The target, a bacterial protein with a thioredoxin-like fold: MHQAKKMKKLVFLSFLIFSFSAFSQGEVKTKIQWLKFEKAEELAAEYDSDMLIFFFRNSCSDCNRMKEETLKNPEIIKLINENFFPVMLNGRTKDTIIYNGKEYFNQQPIKQGSNFRHDLYHELAESIKGQYYYPYIVIIDGEHKKVKNIPGFKPAVLLKRILLQLLK

The starting design, a 78-residue minibinder: MAERNPDGGATREQAYELIYRVAELIARIPGDSAEDERRAARYDDAVPYLRPDDADLDELEARLRALIADLRARIARL

In silico complex, binder last:
């Protein structure tokens, strides 16, 4: 199941009407087309396709290296843009996020002195030995079912193989 | 003598150099679904998920060098 055909058809039809030659046929995307969370959820449901959520935090060297190296690899960019609705989320955001009709907040008490993780990150990611680490990729289908956890820093060749295996 | 390491200093950079060597070795092993799952699992076992302030970079280095040795042994048998 290559949901990229549905995404390519949507992008193709949208730009064919107004600027087809500028986006669909004449330009290779040089970066991942990050979406707002709620838009990605809507599109994943509409096209029976997957969200790819990249959780990061500030002051995270592994997160920054993954953003600047793995996620800038042209093959990774192509795979993600063509097959997923990608979202980049700060796992400590104070924003309210609506997921599956439920509001999620960052309600961690300041006085606890541990990670002030967002409730959505807490629910979607899995702890490793009781701790939550960054970066963290979660893949969720259009019916809100978890498809894959991809924890930690992944070099491009390994992430590529993980994503290709998932997309068979 | 200057400070030995700023936060995220030379020892973490040495770990990334080993990770890139792992990536090179992974690329040389033919991938099917089962091999790719084993490869991902071995990487996850070798690369602990660390917050920057909890890192044991000596243990990470040792795990990465063991993974490199395992990958080189596998390549030698292809």

The target's site has a charged helical patch (Asp62, Arg65, Glu69), a largely nonpolar stretch (Phe153, Pro155, Val157, Leu158) bordered by Lys154 and Arg161, and a loop carrying Tyr133. The binder meets it with its first two helices and the loop between them. Below, residues numbered under 60 are the binder's, and the rest are the target's.

All structures and outcomes are computed, not measured, with each change in binding reflecting how a structure prediction model rates that variant's interface. Each trial modifies the baseline, the best design so far.

## Position 5

What does glycine in place of Asn5, a loop residue with no stable target contact, do? The variant ranks worse and is dropped. Glycine makes no lasting contact either, so the interface offers no explanation, though the loop may become floppier.

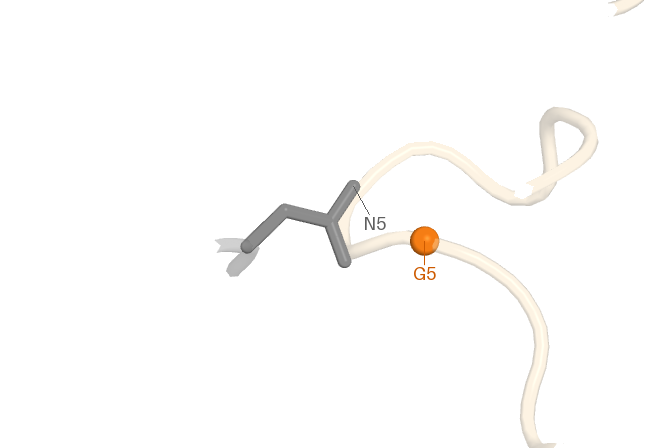
Glycine in place of Asn5, with the old binder overlaid on the new pose, in the close-up colours of gray for old, orange for new and blue for target residues, none of which is near enough to draw. These views use one predicted model apiece and draw its polar contacts as dashes; only those that persist from model to model count as bonds in the text.

## Position 39

Arg39, on the second helix, lies near the target's like-charged Arg161, so how does asparagine in its place fare? It scores about level, and the baseline stands. Asn39 has no persistent contact, suggesting that the repulsion it removes costs little.

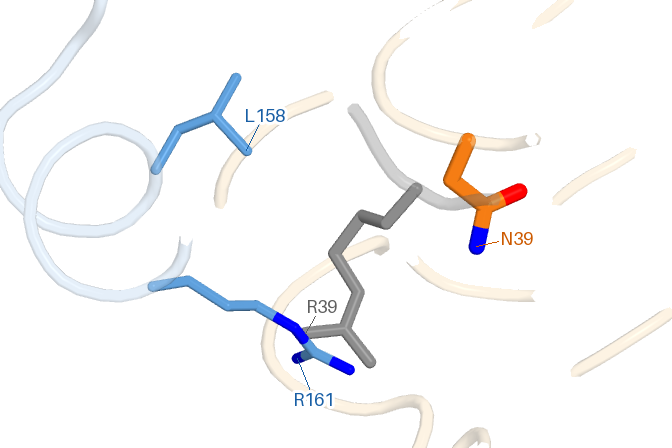
Asparagine in place of Arg39, with target Leu158 and Arg161.

## Position 52

What follows from lysine in place of Pro52, in a loop with no regular hold on the target? This mutation is expected to enhance affinity and joins the baseline. Lys52 only grazes the target's Tyr133, but Val47 now rests against Tyr133 and Gly152, and Pro30's backbone hydrogen-bonds to Arg161. Removing a rigid proline may let the binder settle differently.

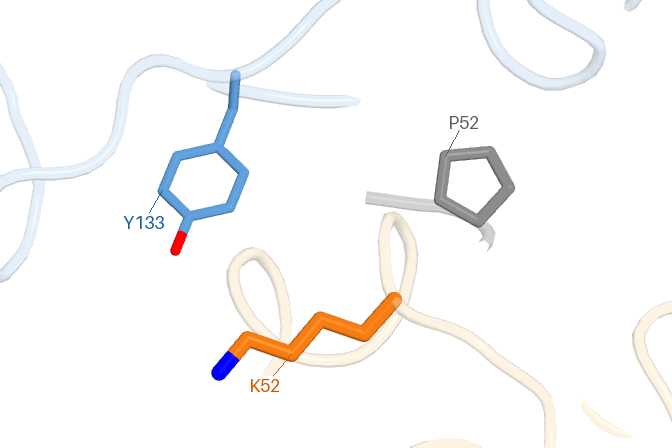
Lysine in place of Pro52, with target Tyr133 and the old binder overlaid on the new pose.

## Position 27

Ala27, on the first helix, just brushes the target's Val157; does valine in its place matter? The ranking is essentially unchanged, so alanine stays. Val27 packs against Val157 and Arg161, while Val47 loses its packing with Tyr133, and the two effects may cancel.

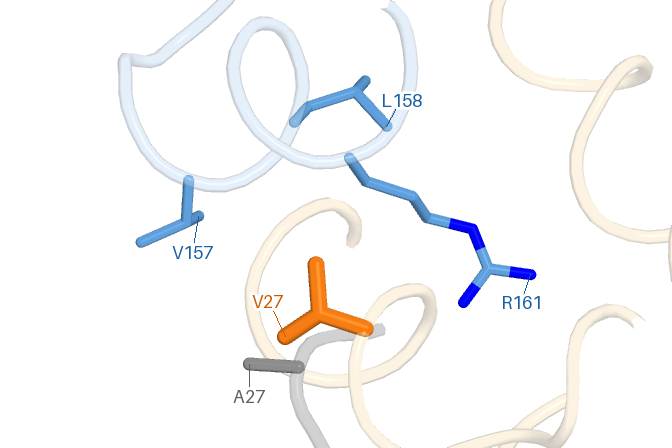
Valine in place of Ala27, with target Val157, Leu158 and Arg161.

## Positions 23, 27 and 37

What about phenylalanine in place of Ala23, valine in place of Ala27 and lysine in place of Glu37? The alanines meet the target's Pro155 and, lightly, Val157, while Glu37 forms a salt bridge with Arg161.

The variant scores far below the baseline and is discarded, with no reliable pose predicted. Val27 was tolerated alone, so suspicion falls on a ring crowding Pro155, a positive charge facing Arg161, or both.

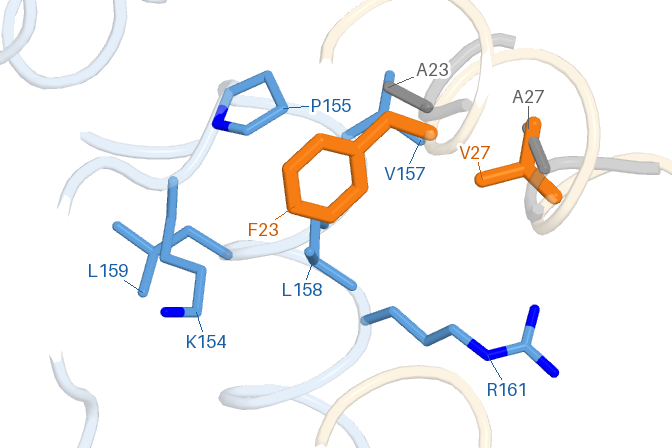
Phenylalanine in place of Ala23 and valine in place of Ala27, overlaid on the earlier pose, with target Pro155, Val157, Leu158 and Arg161.

## Positions 16 and 23

How does the first helix take arginine in place of Tyr16 and glycine in place of Ala23? Tyr16 hydrogen-bonds to the target's Asp62 and lies against Arg65 and Phe153; Ala23 sits on Pro155.

The pair is expected to reduce affinity sharply and is not kept. The model cannot place the binder with confidence. Arginine might be repelled by Arg65, while glycine removes a packing methyl group and tends to destabilize helices.

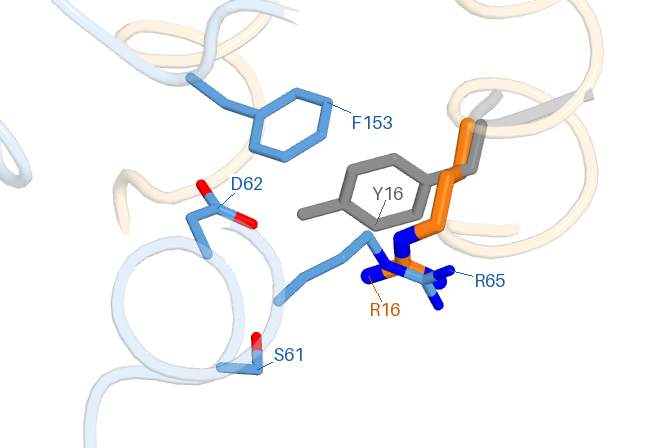
Arginine in place of Tyr16, overlaid on the earlier pose, with target Asp62, Arg65 and Phe153.

## Positions 16, 30 and 43

What happens with asparagine in place of Tyr16, glutamate in place of Pro30 and aspartate in place of Tyr43? Tyr16 engages the target's Asp62, Arg65 and Phe153, and Pro30's backbone bonds to Arg161. Tyr43 hydrogen-bonds to Phe153's backbone and packs against Phe153, Lys154 and Leu158.

This combination ranks far worse, yields no dependable pose and is set aside. Short polar side chains probably cannot cover the surface the tyrosines do, though no single mutation can be blamed.

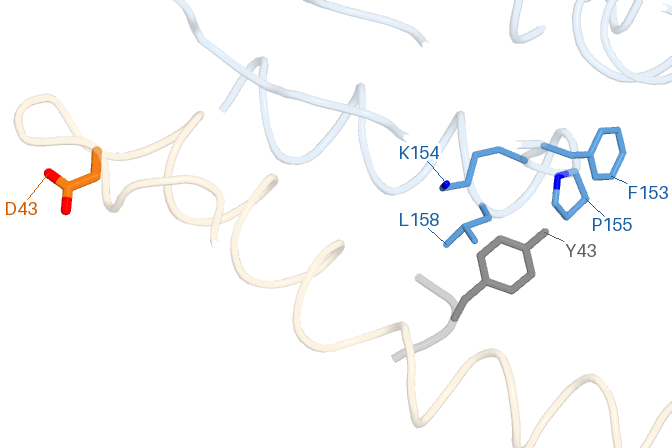
Aspartate in place of Tyr43, overlaid on the earlier pose, with target Phe153, Lys154, Pro155 and Leu158.

## Positions 41, 48 and 51

How does the second helix respond to serine in place of Ala41, phenylalanine in place of Pro48 and leucine in place of Arg51? Ala41 has no stable contact, and the other two lean on the target's Tyr133.

The variant scores above the baseline and replaces it. Ser41 stays clear of the target and Leu51 remains on Tyr133, while Phe48 spreads across Ile128, Tyr133, Pro151 and Gly152. Ala23 gains packing with Leu158, and Ala27 with Val157. Meanwhile Arg12 and Glu13 lose their salt bridges to Asp62 and Arg65, and Tyr16 leaves Phe153. The ring's coverage of nonpolar surface is a plausible cause of the gain, but it is not tested alone.

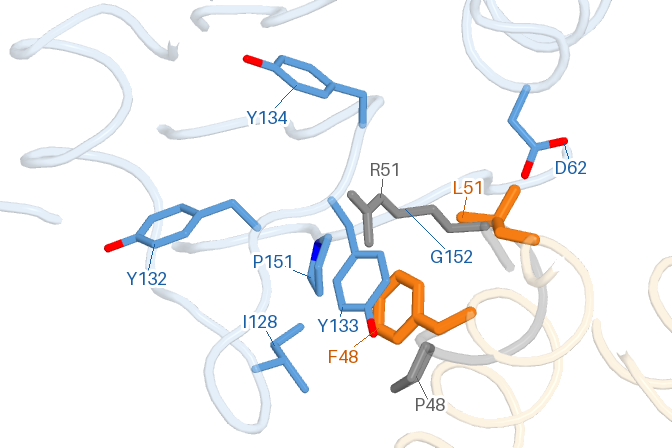
Phenylalanine in place of Pro48 and leucine in place of Arg51, with target Ile128, Tyr133, Pro151 and Gly152.

## Positions 26, 27 and 45

What comes of methionine in place of Ile26, arginine in place of Ala27 and tyrosine in place of Asp45? Ile26 packs against the target's Leu158 and bonds through its backbone to Arg161, Ala27 rests on Val157, and Asp45 skims Lys129.

A large drop in affinity is predicted, so the baseline holds. No trustworthy pose emerges. Arg27 would bring bulk and positive charge close to Arg161, although the other mutations may contribute.

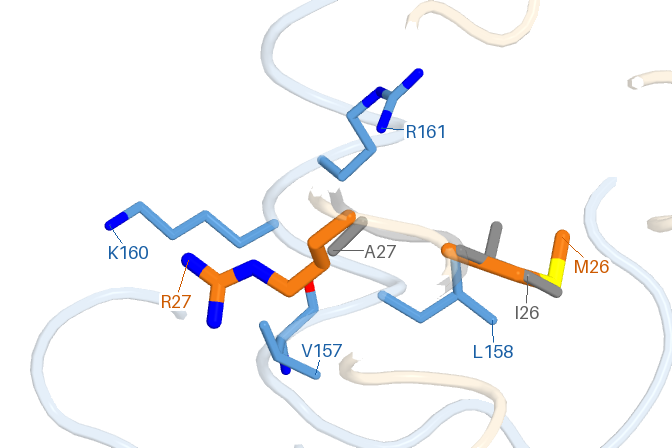
Methionine in place of Ile26 and arginine in place of Ala27, overlaid on the earlier pose, with target Val157, Leu158 and Arg161.

## Positions 23, 27 and 45

And glutamate in place of both Ala23 and Ala27, with asparagine in place of Asp45? The alanines cover the target's Pro155, Leu158 and Val157, and Asp45 is at the edge of Lys129's reach.

This set ranks far below the baseline and is rejected, its pose left uncertain. Pressing charged groups onto nonpolar surface strips them of water, a cost that nearby Arg161 may not repay.

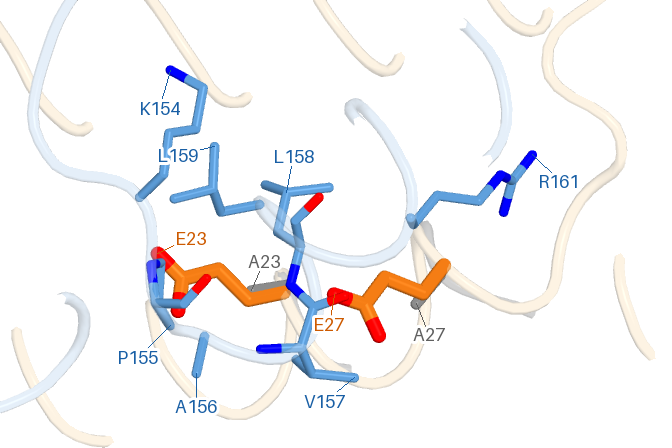
Glutamate in place of Ala23 and Ala27, overlaid on the earlier pose, with target Pro155, Val157, Leu158 and Arg161.

## Positions 45 and 47

Asp45 touches the target's Lys129 only lightly, as Val47 does Asp62 and Phe153; what do glutamate in place of Asp45 and glycine in place of Val47 change? They score far below the baseline and are dropped. Neither new residue holds a contact, and Ala27 slips off Val157, although the Arg12 and Glu13 salt bridges and Tyr16's packing with Phe153 return. The contacts hardly explain so large a loss; glycine may weaken the second helix.

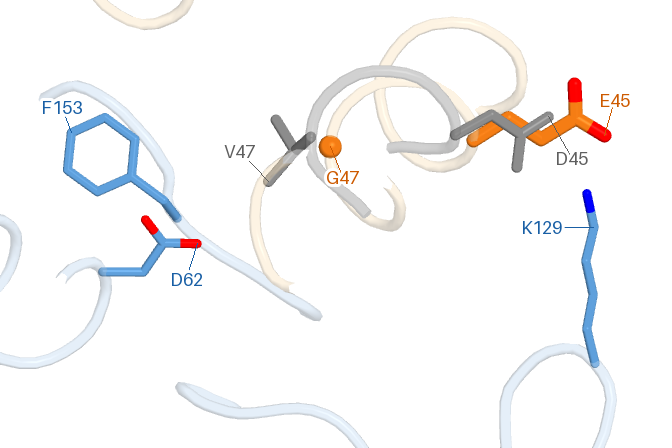
Glutamate in place of Asp45 and glycine in place of Val47, with target Asp62, Lys129 and Phe153.

## Position 29

Does glutamine in place of Ile29, whose backbone hydrogen-bonds to the target's Arg161, make a difference? Predicted affinity stays about the same, and isoleucine remains. Gln29 keeps the bond, though Ile26 loses its own to Arg161. A backbone contact presumably asks little of the side chain in this loop.

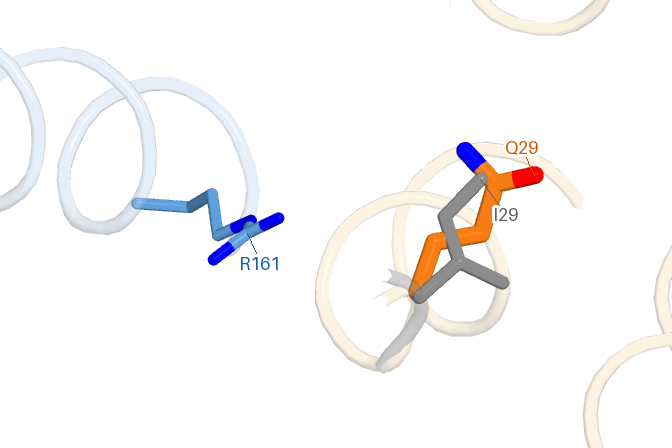
Glutamine in place of Ile29, with target Arg161.

## Positions 23 and 43

What is the effect of tryptophan in place of both Ala23 and Tyr43? Ala23 fits against the target's Pro155 and Leu158, while Tyr43 bonds to Phe153's backbone and lies along Lys154 and Leu158.

The design ranks far worse and is not retained. No convincing pose is found. Trp23 is probably too bulky for this spot, and Trp43 lacks tyrosine's hydroxyl, but their effects cannot be separated.

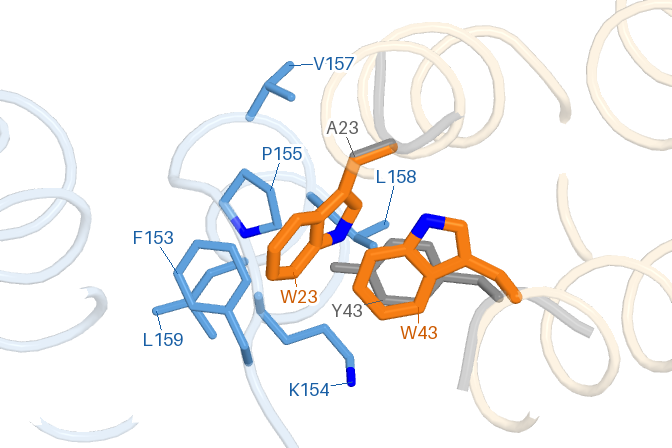
Tryptophan in place of Ala23 and Tyr43, overlaid on the earlier pose, with target Phe153, Lys154, Pro155 and Leu158.

## Position 13

How does aspartate in place of Glu13, which now has no lasting target contact, compare? It scores on a par with the baseline and is not adopted. Asp13 is equally unengaged, so shortening this acid seems to matter little.

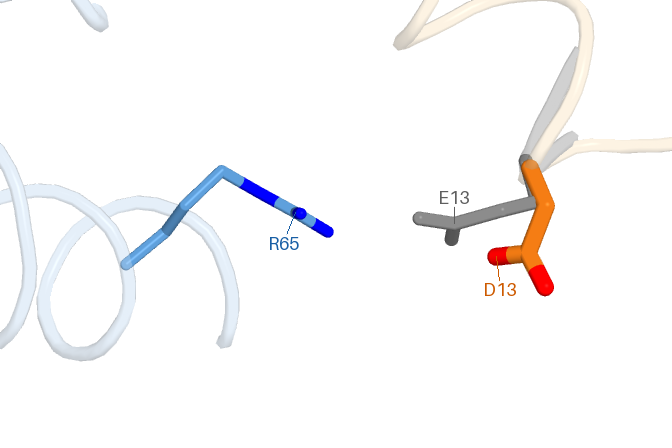
Aspartate in place of Glu13, with target Arg65.

## Position 16

What does lysine in place of Tyr16 do, given that the tyrosine hydrogen-bonds to the target's Asp62 and packs against Asp62 and Arg65? It is expected to reduce affinity greatly, so tyrosine stays. Lys16 merely brushes Arg65 and forms no salt bridge with Asp62, and Ile26 loses its backbone bond to Arg161. This lone mutation suggests that the patch favors a ring and hydroxyl over a flexible positive charge, consistent with the arginine and asparagine variants.

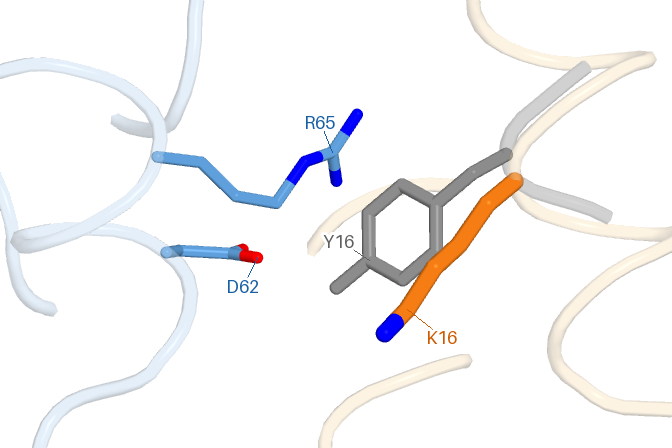
Lysine in place of Tyr16, with target Asp62 and Arg65.

## Positions 14 and 51

What results from valine in place of Gln14, which has no regular contact, and glutamine in place of Leu51, which rests on the target's Tyr133? The pair ranks better and becomes the baseline. Val14 stays off the interface, while Gln51 hydrogen-bonds to Asp62 and the backbone of Tyr134. An amide can satisfy polar groups that leucine cannot, which may explain the gain, though Val14 could contribute indirectly.

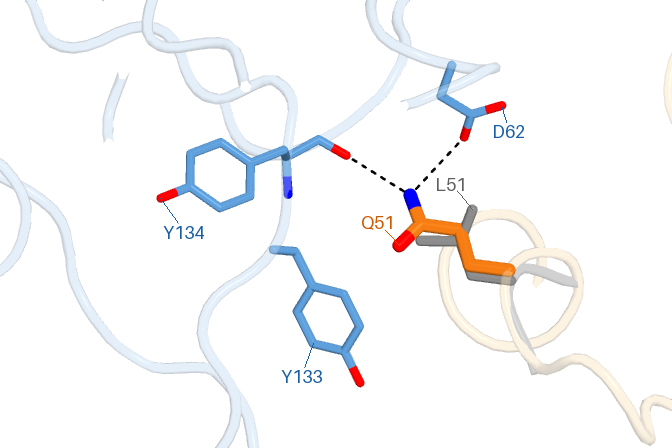
Glutamine in place of Leu51, with target Asp62, Tyr133 and Tyr134.

## Positions 47 and 48

Where do isoleucine in place of Val47 and alanine in place of Phe48 leave the design? Val47 grazes the target's Asp62 and Phe153, and Phe48 covers Ile128, Tyr133, Pro151 and Gly152.

The variant scores below the baseline and is dropped. Ile47 packs against Phe153 and Gln51 against Tyr133, but Ala48 reaches only Tyr133. The added packing apparently cannot make up for the missing ring.

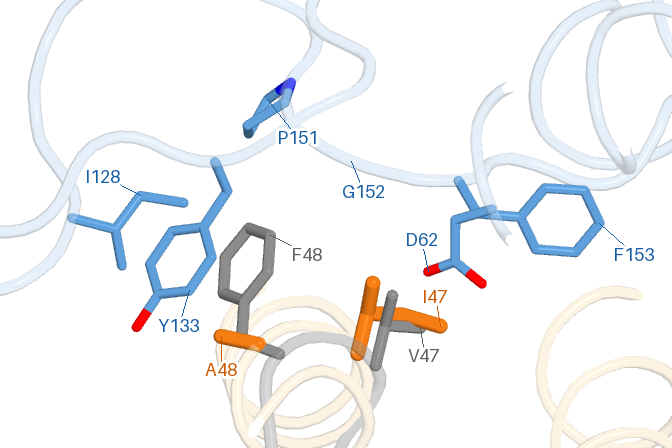
Isoleucine in place of Val47 and alanine in place of Phe48, with target Ile128, Tyr133, Pro151, Gly152 and Phe153.

## The resulting design

The best design carries Val14, Ser41, Phe48, Gln51 and Lys52. It ranks far better than the start, and its interface is predicted with confidence.

Its sequence: MAERNPDGGATREVAYELIYRVAELIARIPGDSAEDERRASRYDDAVFYLQKDDADLDELEARLRALIADLRARIARL

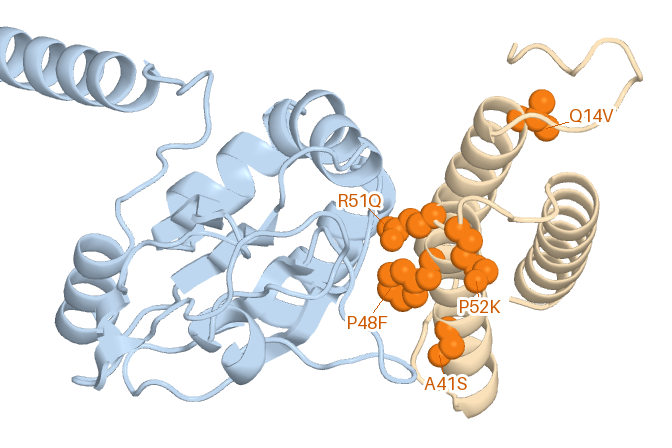
The final complex, with the target pale blue, the binder pale orange and side chains that differ from the start as orange spheres.

## What the target wants

The predictions favor tyrosines at binder positions 16 and 20, hydrogen-bonding to the target's Asp62, Arg65 and Glu69, and at 43, bonding to Phe153's backbone. Tyr20, never varied, also packs against Phe153 and Pro155. They favor small nonpolar residues at 23 and 27, alongside Ile26, facing Pro155, Val157 and Leu158; valine is tolerated at 27. An aromatic ring at 48 appears to suit the surface around Ile128, Tyr133 and Pro151, and an amide at 51 reaches Asp62 and Tyr134's backbone.

At the edges, the backbone at 27, 29 and 30 holds the target's Arg161, while Asp44 and Asp45 pair with Lys154 and Lys129. The starting salt bridges from positions 12 and 13 look dispensable.

The predictions argue against lysine at 16 and, less firmly, glycine at 5. With the caution that these mutations came in groups, they also disfavor replacing Tyr43, bulk or charge at 23, charge at 27, shrinking Phe48, and glycine within the contacting helices.